# Side-chain recognition in a minibinder for NADH-quinone oxidoreductase subunit C

The target was subunit C of NADH-quinone oxidoreductase, the respiratory enzyme known as complex I, from Bacteroidota.

Target sequence: MADNTFLDTIKRSSIQDLISGVRGYANEFTLEVKPEHLHEVLKTLKQEFGFNYLADITGVDHYVDEGRFEVSYNIVALEHKQRLRVSTRIEESDPSVDSVVDIWGAANWFEREVYDMFGIIFNNHPDLRRMYMPEDFEYFPLRKEFPLLGIPGSIPLPEKDPPKEYN

Its site combined helical, strand and loop surfaces, with exposed aromatic side chains lying beside acidic ones. The binder was a largely helical chain of 68 residues.

Starting binder: GLLDDLDPEERAVLERLRRRFREFVRNPRRRRYFEENRPHIYYYLVGPPYYRPEYFPGFDPYDFFYDR

This is the structural model for those sequences.
């Protein structure tokens, strides 16, 4: 039998041309995918490669001018005991990707958490709203520019009483 | 309660979110914010024994997870 690796299987697949990069070693591969191809790649990985389990979705703020935010999808093909990360980089100026709730129902709450923490919009999400922070919270706590100390508008800071009426 | 109503996939997601939230609030300033301003969320996600529905009568965990 010819030796096949997971990467060789991907190279022969319909998604080969949608993958912009591969990184990692041995059993910990990451497929890099542009945001416009992300939904199709993930759908194909579920439907044709058996990645039926979404373990989590995570965000990263790289704090760089191009591709500031990263969204990573940790998926598992349970029958094959194969793990895979799929990662995409998106711009601060339009921080959005398509939701994958239609692929894995588990994505619903994971996407809400990433939205709440980073302000990344998941297009077509059925109920995209904050997870931990109040809905009217003005900031995204895991963005690099946000310090948690003295959160304006959501925690009353201890302040001296204003001067009594002096007019 | 709500945990009894979740299917196995939903329970697994909730437990993953609880672990991530516990990590998030290991920062003492984040923990203090939630304990002071969102104690219902904090204790619900940190979990038993710290959460009892009678401590937070205005909070319905169903509305936290599902469209109202």
């Amino acid at each position: 039998m010819a030796d096949n690796t997971f990467l060789d299987t991907i190279k022969r697949s319909s998604i080969q041309d949608l993958i912009s990069g591969v990184r990692g070693y041995a059993n910990e591969f990451t497929l890099e995918v542009k945001p416009e191809h992300l939904h199709e790649v993930l759908k194909t990985l579920k439907q044709e490669f058996g990645f039926n389990y979404l373990a989590d979705i995570t965000g990263v703020d790289h704090y760089v001018d191009e591709g500031r935010f990263e969204v990573s999808y940790n998926i598992v093909a349970l029958e094959h005991k194969q793990r895979l990360r799929v990662s995409t980089r998106i711009e601060e100026s339009d921080p959005s990707v398509d939701s994958v709730v239609d692929i894995w129902g588990a994505a619903n709450w994971f996407e809400r958490e990433v939205y709440d923490m980073f302000g990344i919009i998941f297009n077509n999400h059925p109920d995209l709203r904050r997870m931990y922070m109040p809905e009217d919270f003005e900031y995204f706590p895991l963005r690099k520019e946000f310090p948690l100390l003295g959160i304006p508008g959501s925690i009353p800071l201890p302040e001296k009483d204003p001067p009594k009426e002096y007019n | 309660g709500l945990l009894d109503d979740l299917d196995p996939e939903e329970r697994a997601v909730l437990e993953r979110l609880r672990r991530r939230f516990r990590e998030f609030v290991r920062n003492p300033r984040r923990r203090r914010y939630f304990e002071e301003n969102r104690p219902h969320i904090y204790y619900y996600l940190v979990g038993p024994p710290y959460y009892r529905p009678e401590y937070f009568p205005g909070f319905d965990p169903y509305d936290f997870f599902y469209d109202r």

The binder's first helix lay across target W109 and F110 and formed salt bridges with target D56 and E113. Its second helix met the loop around target Y132 and M133, while its C-terminal segment ran past target R112, D127 and R129.

All structures and outcomes described here were computed, and none was measured. Each variant was made from, and compared with, the best design up to that point, called the working design. Substitutions always refer to the binder.

## L14V/R38F

The L14V/R38F variant was predicted to bind far less tightly than the starting design, and no reliable complex emerged. Binder L14 had only grazed target W109, but R38 had hydrogen-bonded to the backbone of target Y132 and rested against P134. A phenylalanine side chain cannot donate that bond, which may have contributed.

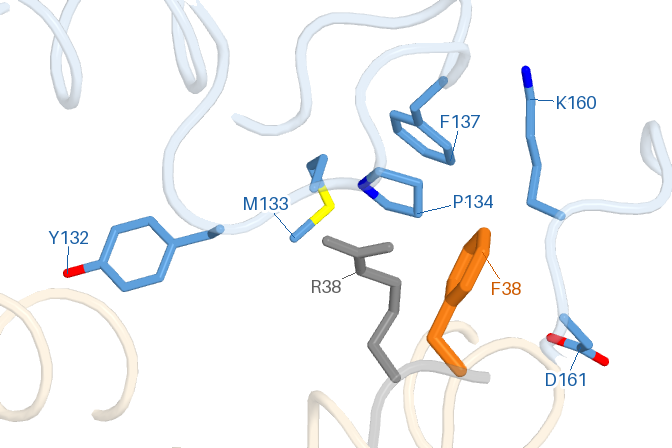
R38F near target Y132, M133 and P134, with the old side chain in gray, the new one in orange and target residues in blue. Here and below, any dashes link polar atoms that lie close in one sampled model; the text goes by what most predictions agree on, which may be fewer bonds.

## V13Y/R29W/R30L

V13Y/R29W/R30L greatly worsened predicted binding and left the binder's placement uncertain. Binder V13 had nestled among target A106, W109 and F110, whereas the arginines had only brushed the target. Tyrosine may have been too large for the valine's niche, although its effect was not isolated.

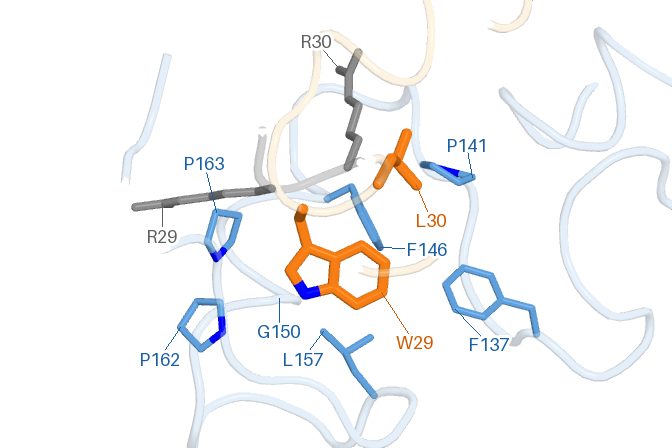
R29W and R30L, shown with target F137, P141 and F146.

## V13I/R30N/R38Y

Calculations indicated that V13I/R30N/R38Y strongly disfavored complex formation, yielding no dependable arrangement. Isoleucine added a carbon where binder V13 had met target A106, W109 and F110, and tyrosine replaced the arginine bonded to the backbone of target Y132. Either seemed a likelier cause than the change at peripheral R30.

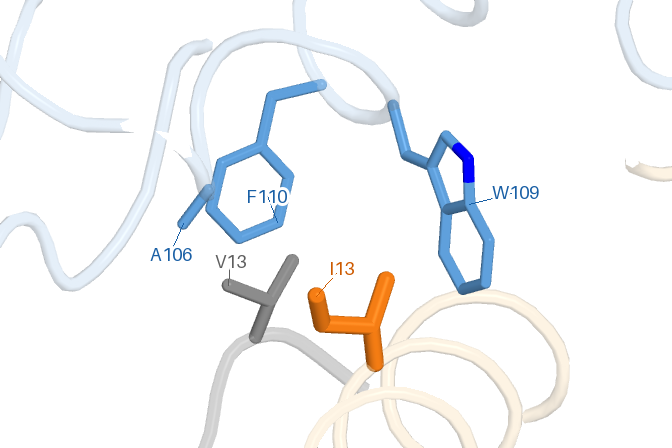
V13I beside target A106, W109 and F110.

## E9K/L14T

With E9K/L14T, predicted affinity fell sharply, and the complex could not be modelled with confidence. Binder E9 had leaned on target A106, and L14 had scarcely reached W109. Such light contacts did not explain the loss, though a polar, β-branched threonine might have unsettled the binder's own helix.

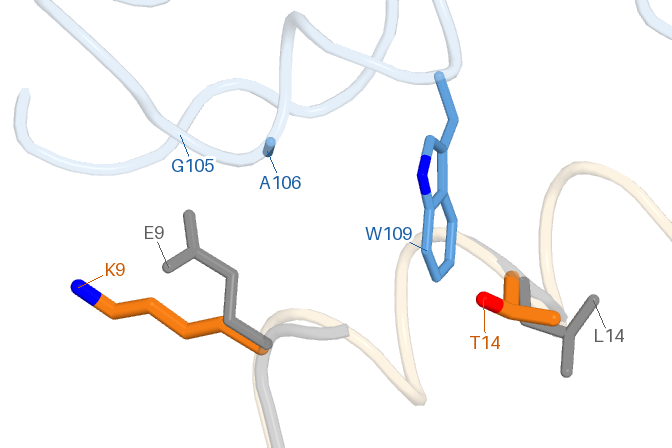
E9K and L14T near target G105, A106 and W109, with the variant laid onto the earlier design's pose.

## E9M/E10D/L17F

The E9M/E10D/L17F variant was expected to bind much more weakly, and it shifted on the target. Binder M9 and D10 lost the contacts that the glutamates had made with target A106 and W109. F17 still met target W109 and F110 but touched M131 in place of E113. Binder V13 also left target A106 and F110, suggesting that the larger ring had displaced the helix.

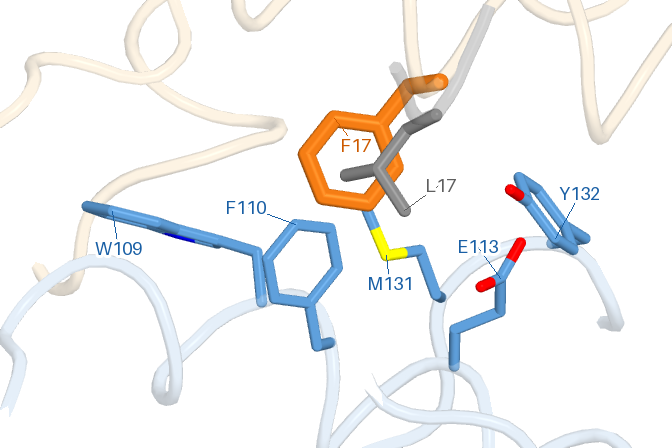
L17F among target W109, F110, E113, M131 and Y132.

## R20T/Y33F

R20T/Y33F severely impaired computed binding, with no trustworthy binding mode. Binder R20 had formed salt bridges with target D56 and E113 and a hydrogen bond to the I57 backbone. Threonine had neither the charge nor the reach for this network. That probably mattered more than removing the hydroxyl of binder Y33, which had lain against target M133 and I151.

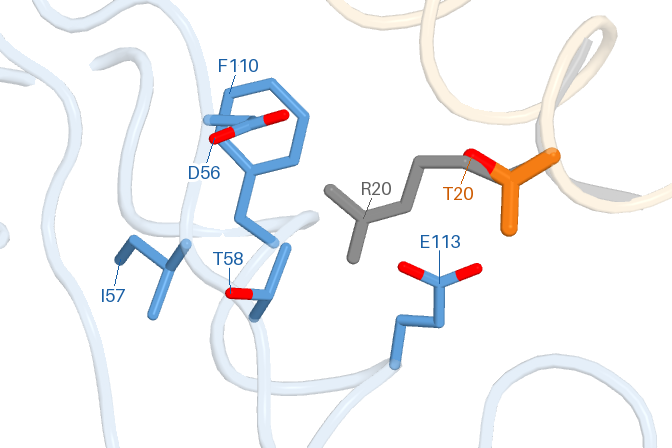
R20T near target D56, I57 and E113, with the variant laid onto the earlier design's pose.

## R16L/R30Y/R68V

In the calculations, R16L/R30Y/R68V disfavored association. Binder L16 still lay against target D56 and F110 but lacked the arginine's salt bridge to D56. Y30 gained contact with target P141 and F146, and V68 removed a positive charge near target R129. These apparent benefits may have been outweighed by the lost ion pair.

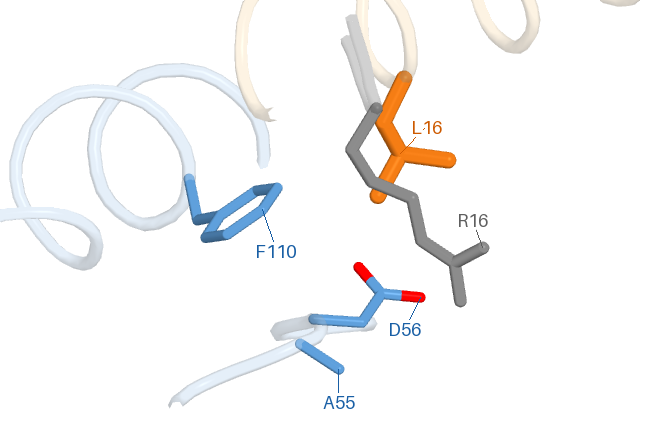
R16L beside target A55, D56 and F110.

## L14E/F21I

Predicted affinity dropped steeply with L14E/F21I, and no convincing complex was found. Binder F21 had rested on target Y132, a contact that the smaller, branched isoleucine might have made poorly. Glutamate at position 14 also put a charge where leucine had skimmed target W109.

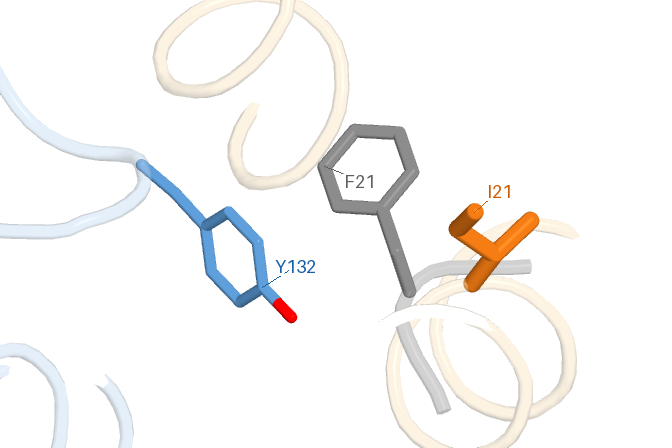
F21I beside target Y132, with the variant laid onto the earlier design's pose.

## E10A/V13I/R68H

The E10A/V13I/R68H variant was modelled as binding far less tightly, without a well-defined position. Alanine shortened a side chain that had touched target W109, and histidine replaced the arginine near target R129. This second large loss involving V13I hinted at little spare room beside target A106, W109 and F110, although V13I was never tried alone.

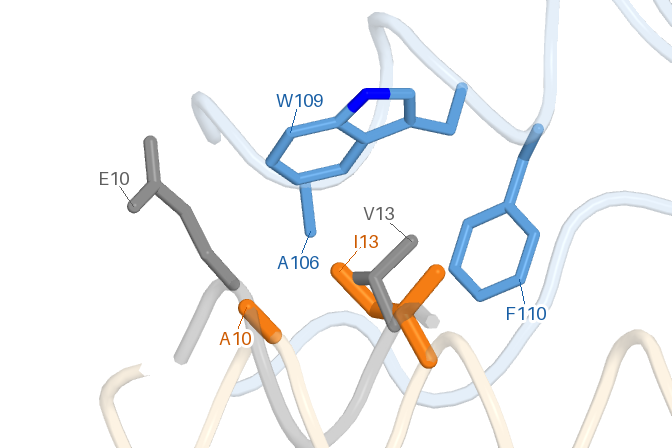
V13I and E10A with target A106, W109 and F110.

## L14Y/R16K/F24E

L14Y/R16K/F24E was much worse for predicted binding and gave no credible docking. Binder F24 had covered target M117, P141 and L142, a nonpolar patch where burying glutamate would be expected to be costly. Lysine preserved the charge with which R16 had paired with target D56, though not its geometry, while tyrosine added bulk near target W109.

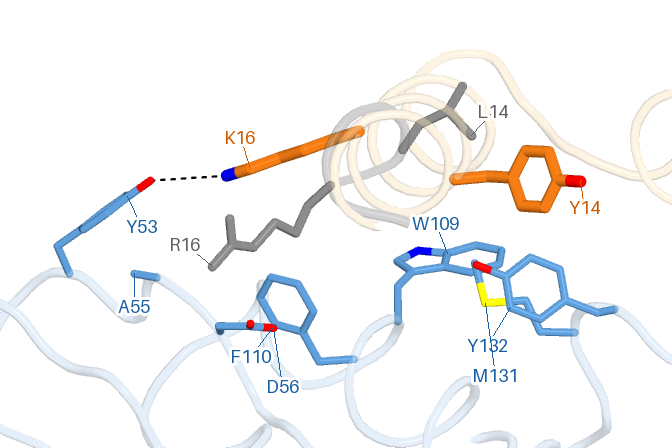
R16K and L14Y, shown with target D56, W109 and F110.

## A12R/Y55R

Calculations indicated that A12R/Y55R favored complex formation. Binder A12 had made no lasting contact, but R12 reached target Y53, lying against it and hydrogen-bonding both to it and to the L54 backbone. Arginine's length and hydrogen-bond donors suited this previously unused strand. Binder position 55 stayed clear of the target, so R12 was the likelier source of the gain. This variant became the working design.

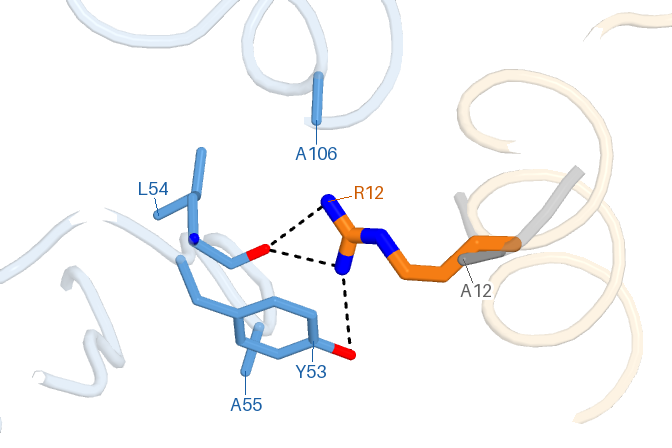
A12R beside target Y53, L54 and A55.

## E10R/F59L

For E10R/F59L, computed affinity declined relative to the new working design. Binder R10 touched target W109 as glutamate had, and position 59 had no persistent contact before or after. Binder R20 lost its packing against target E113, but the contacts offered no clear explanation.

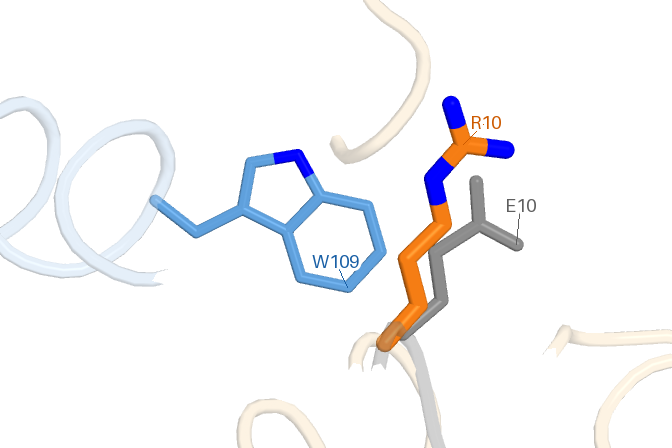
E10R beside target W109.

## R16F/F64I/F65H

The R16F/F64I/F65H variant was predicted to bind less tightly, in a shifted position. Binder F16, like L16 earlier, touched target D56 and F110 without a salt bridge. I64 lost the backbone hydrogen bond to target R112 and only grazed M131, while H65 stayed against target W109 but lost its backbone bond there. The binder thus appeared to loosen at separate parts of the site.

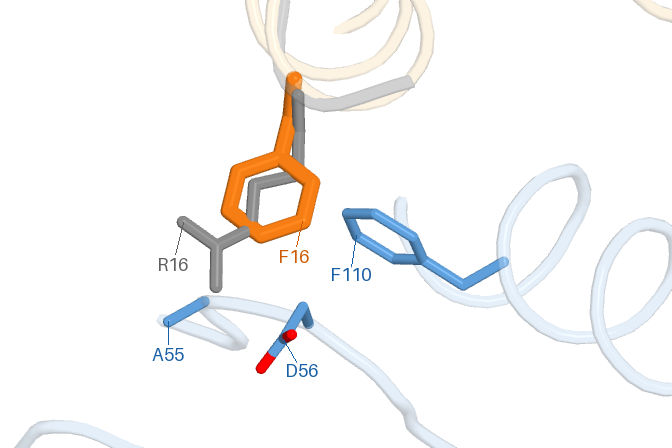
R16F beside target A55, D56 and F110.

## Y33M/R38V/D63W

Y33M/R38V/D63W weakened modelled binding and moved the binder. Its M33 kept contact with target M133 and exchanged I155 for P141 and F146. V38 lay on target M133 and P134 but lost the hydrogen bond to the Y132 backbone, and W63 gave up the backbone bond to target R129. The added nonpolar contact apparently did not compensate for these polar attachments.

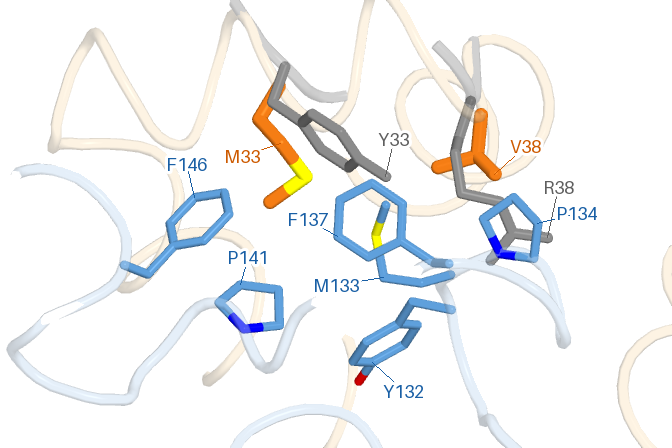
Y33M and R38V near target Y132, M133, P134 and P141, with the old binder laid onto the new pose.

## E35L/D67P

According to the calculations, E35L/D67P favored association. Binder D67 had made a backbone hydrogen bond to target D127 but had also held its negative charge near that aspartate. Proline gave up the bond and rested against D127, plausibly relieving repulsion. Binder L35, like the glutamate before it, made no stable contact, though an indirect effect remained possible. Both substitutions joined the working design.

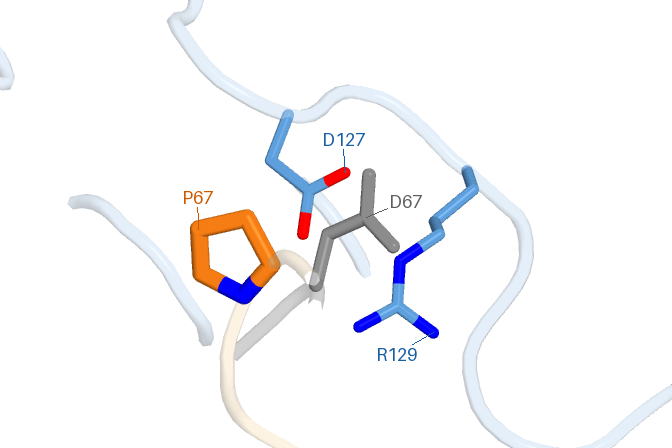
D67P near target D127 and R129.

## L6F/R12L/L45P

Predicted affinity fell greatly with L6F/R12L/L45P, and the binding mode became uncertain. Leucine could not reproduce the hydrogen bonds from binder R12 to target Y53 and the backbones of L54 and A55. However, the starting design had docked without that arginine. Proline may have done more harm by distorting the third helix, where binder L45 had met target Y132. Binder L6 had only brushed target W109.

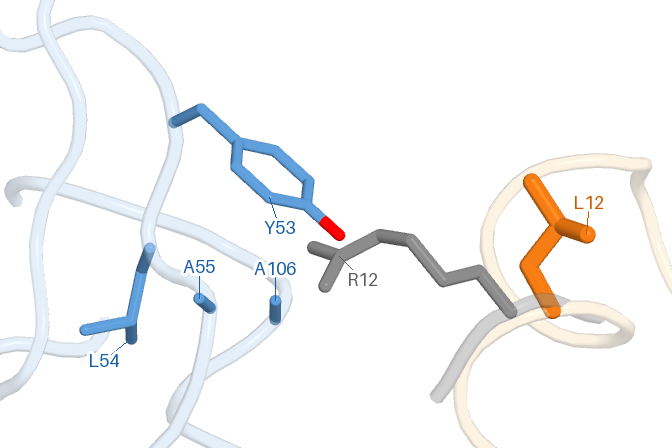
R12L beside target Y53, L54 and A55.

## R38S/Y66R

The R38S/Y66R variant was expected to bind less tightly than the working design. Binder S38 retained a hydrogen bond to the backbone of target Y132 but lost the bond to M133 and the contact with P134. R66 kept its backbone bond to target R129 but no longer lay against W109. Both replacements seemed to preserve only part of the original fit.

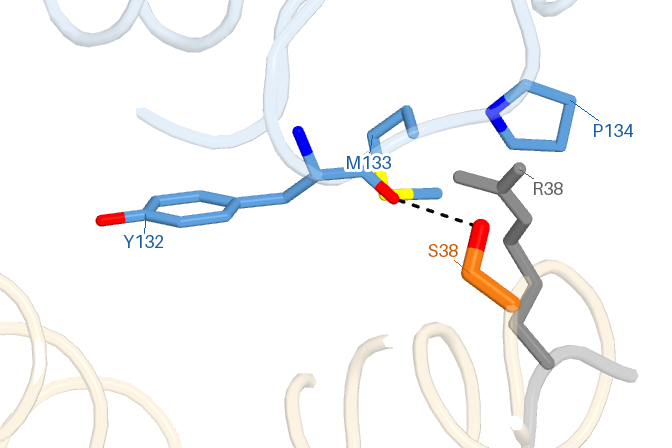
R38S beside target Y132, M133 and P134.

## L14F/R38K/F65M

L14F/R38K/F65M reduced predicted binding. Binder K38 still touched target P134 but lost the hydrogen bonds to the Y132 and M133 backbones, suggesting that positive charge alone could not replace arginine. F14 remained marginal to target W109. M65 kept the phenylalanine's interactions with W109 and added a backbone bond to target R112.

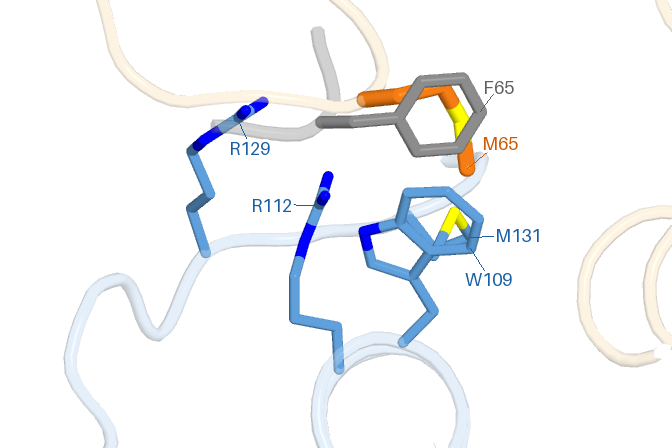
F65M among target W109, R112, R129 and M131.

## F21Y/E36R/F65L

Calculations indicated that F21Y/E36R/F65L favored complex formation. Binder Y21 preserved the aromatic contact with target Y132, and position 36 remained away from the target. L65 stayed against target W109, kept its backbone bond there and gained another to R112. M65 had made the same interactions in a variant predicted to be weaker, so that bond alone did not guarantee a gain. All three substitutions were carried forward, with their separate contributions unresolved.

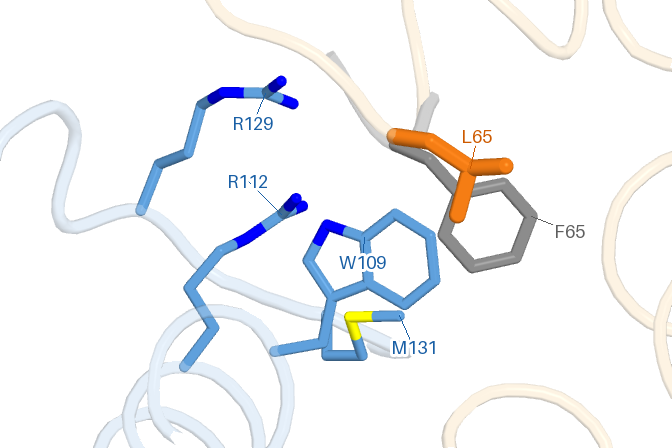
F65L among target W109, R112, R129 and M131.

## The resulting design

The best design overall carried A12R/F21Y/E35L/E36R/Y55R/F65L/D67P. It was predicted to bind far better than the starting design, with a confidently modelled interface.

Final binder: GLLDDLDPEERRVLERLRRRYREFVRNPRRRRYFLRNRPHIYYYLVGPPYYRPERFPGFDPYDFLYPR

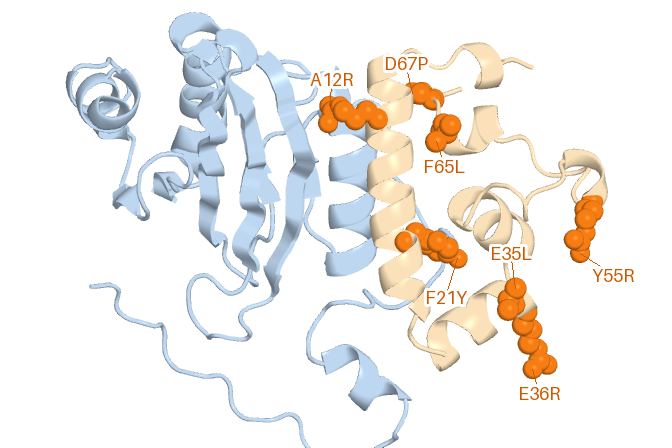
The final complex, with the target in pale blue, the binder in pale orange and side chains that differ from the start as orange spheres.

## What the target wants from a binder

The predictions favored a first helix combining close nonpolar packing with long polar side chains. Binder V13 and L17 fitted against target W109 and F110, while arginines at 12, 16 and 20 engaged target Y53, D56, E113 and the neighboring strand backbone.

Around the target loops, they favored an aromatic residue at binder position 21 for target Y132, phenylalanine at 24 for target M117, P141 and L142, and arginine at 38 for the backbone of target Y132 and M133. The best C-terminal segment kept backbone bonds from binder residues 63–66 to target W109, R112 and R129, with L65 and Y66 against W109 and uncharged P67 beside D127.

The predictions argued against extra bulk at binder positions 13 and 17, replacing the interface arginines, placing acids against target D127 or the nonpolar patch, and putting proline in the third helix. Every variant that replaced binder L14 also fared worse, despite its slight contact. Because substitutions always came in groups, these preferences remain inferences about individual positions.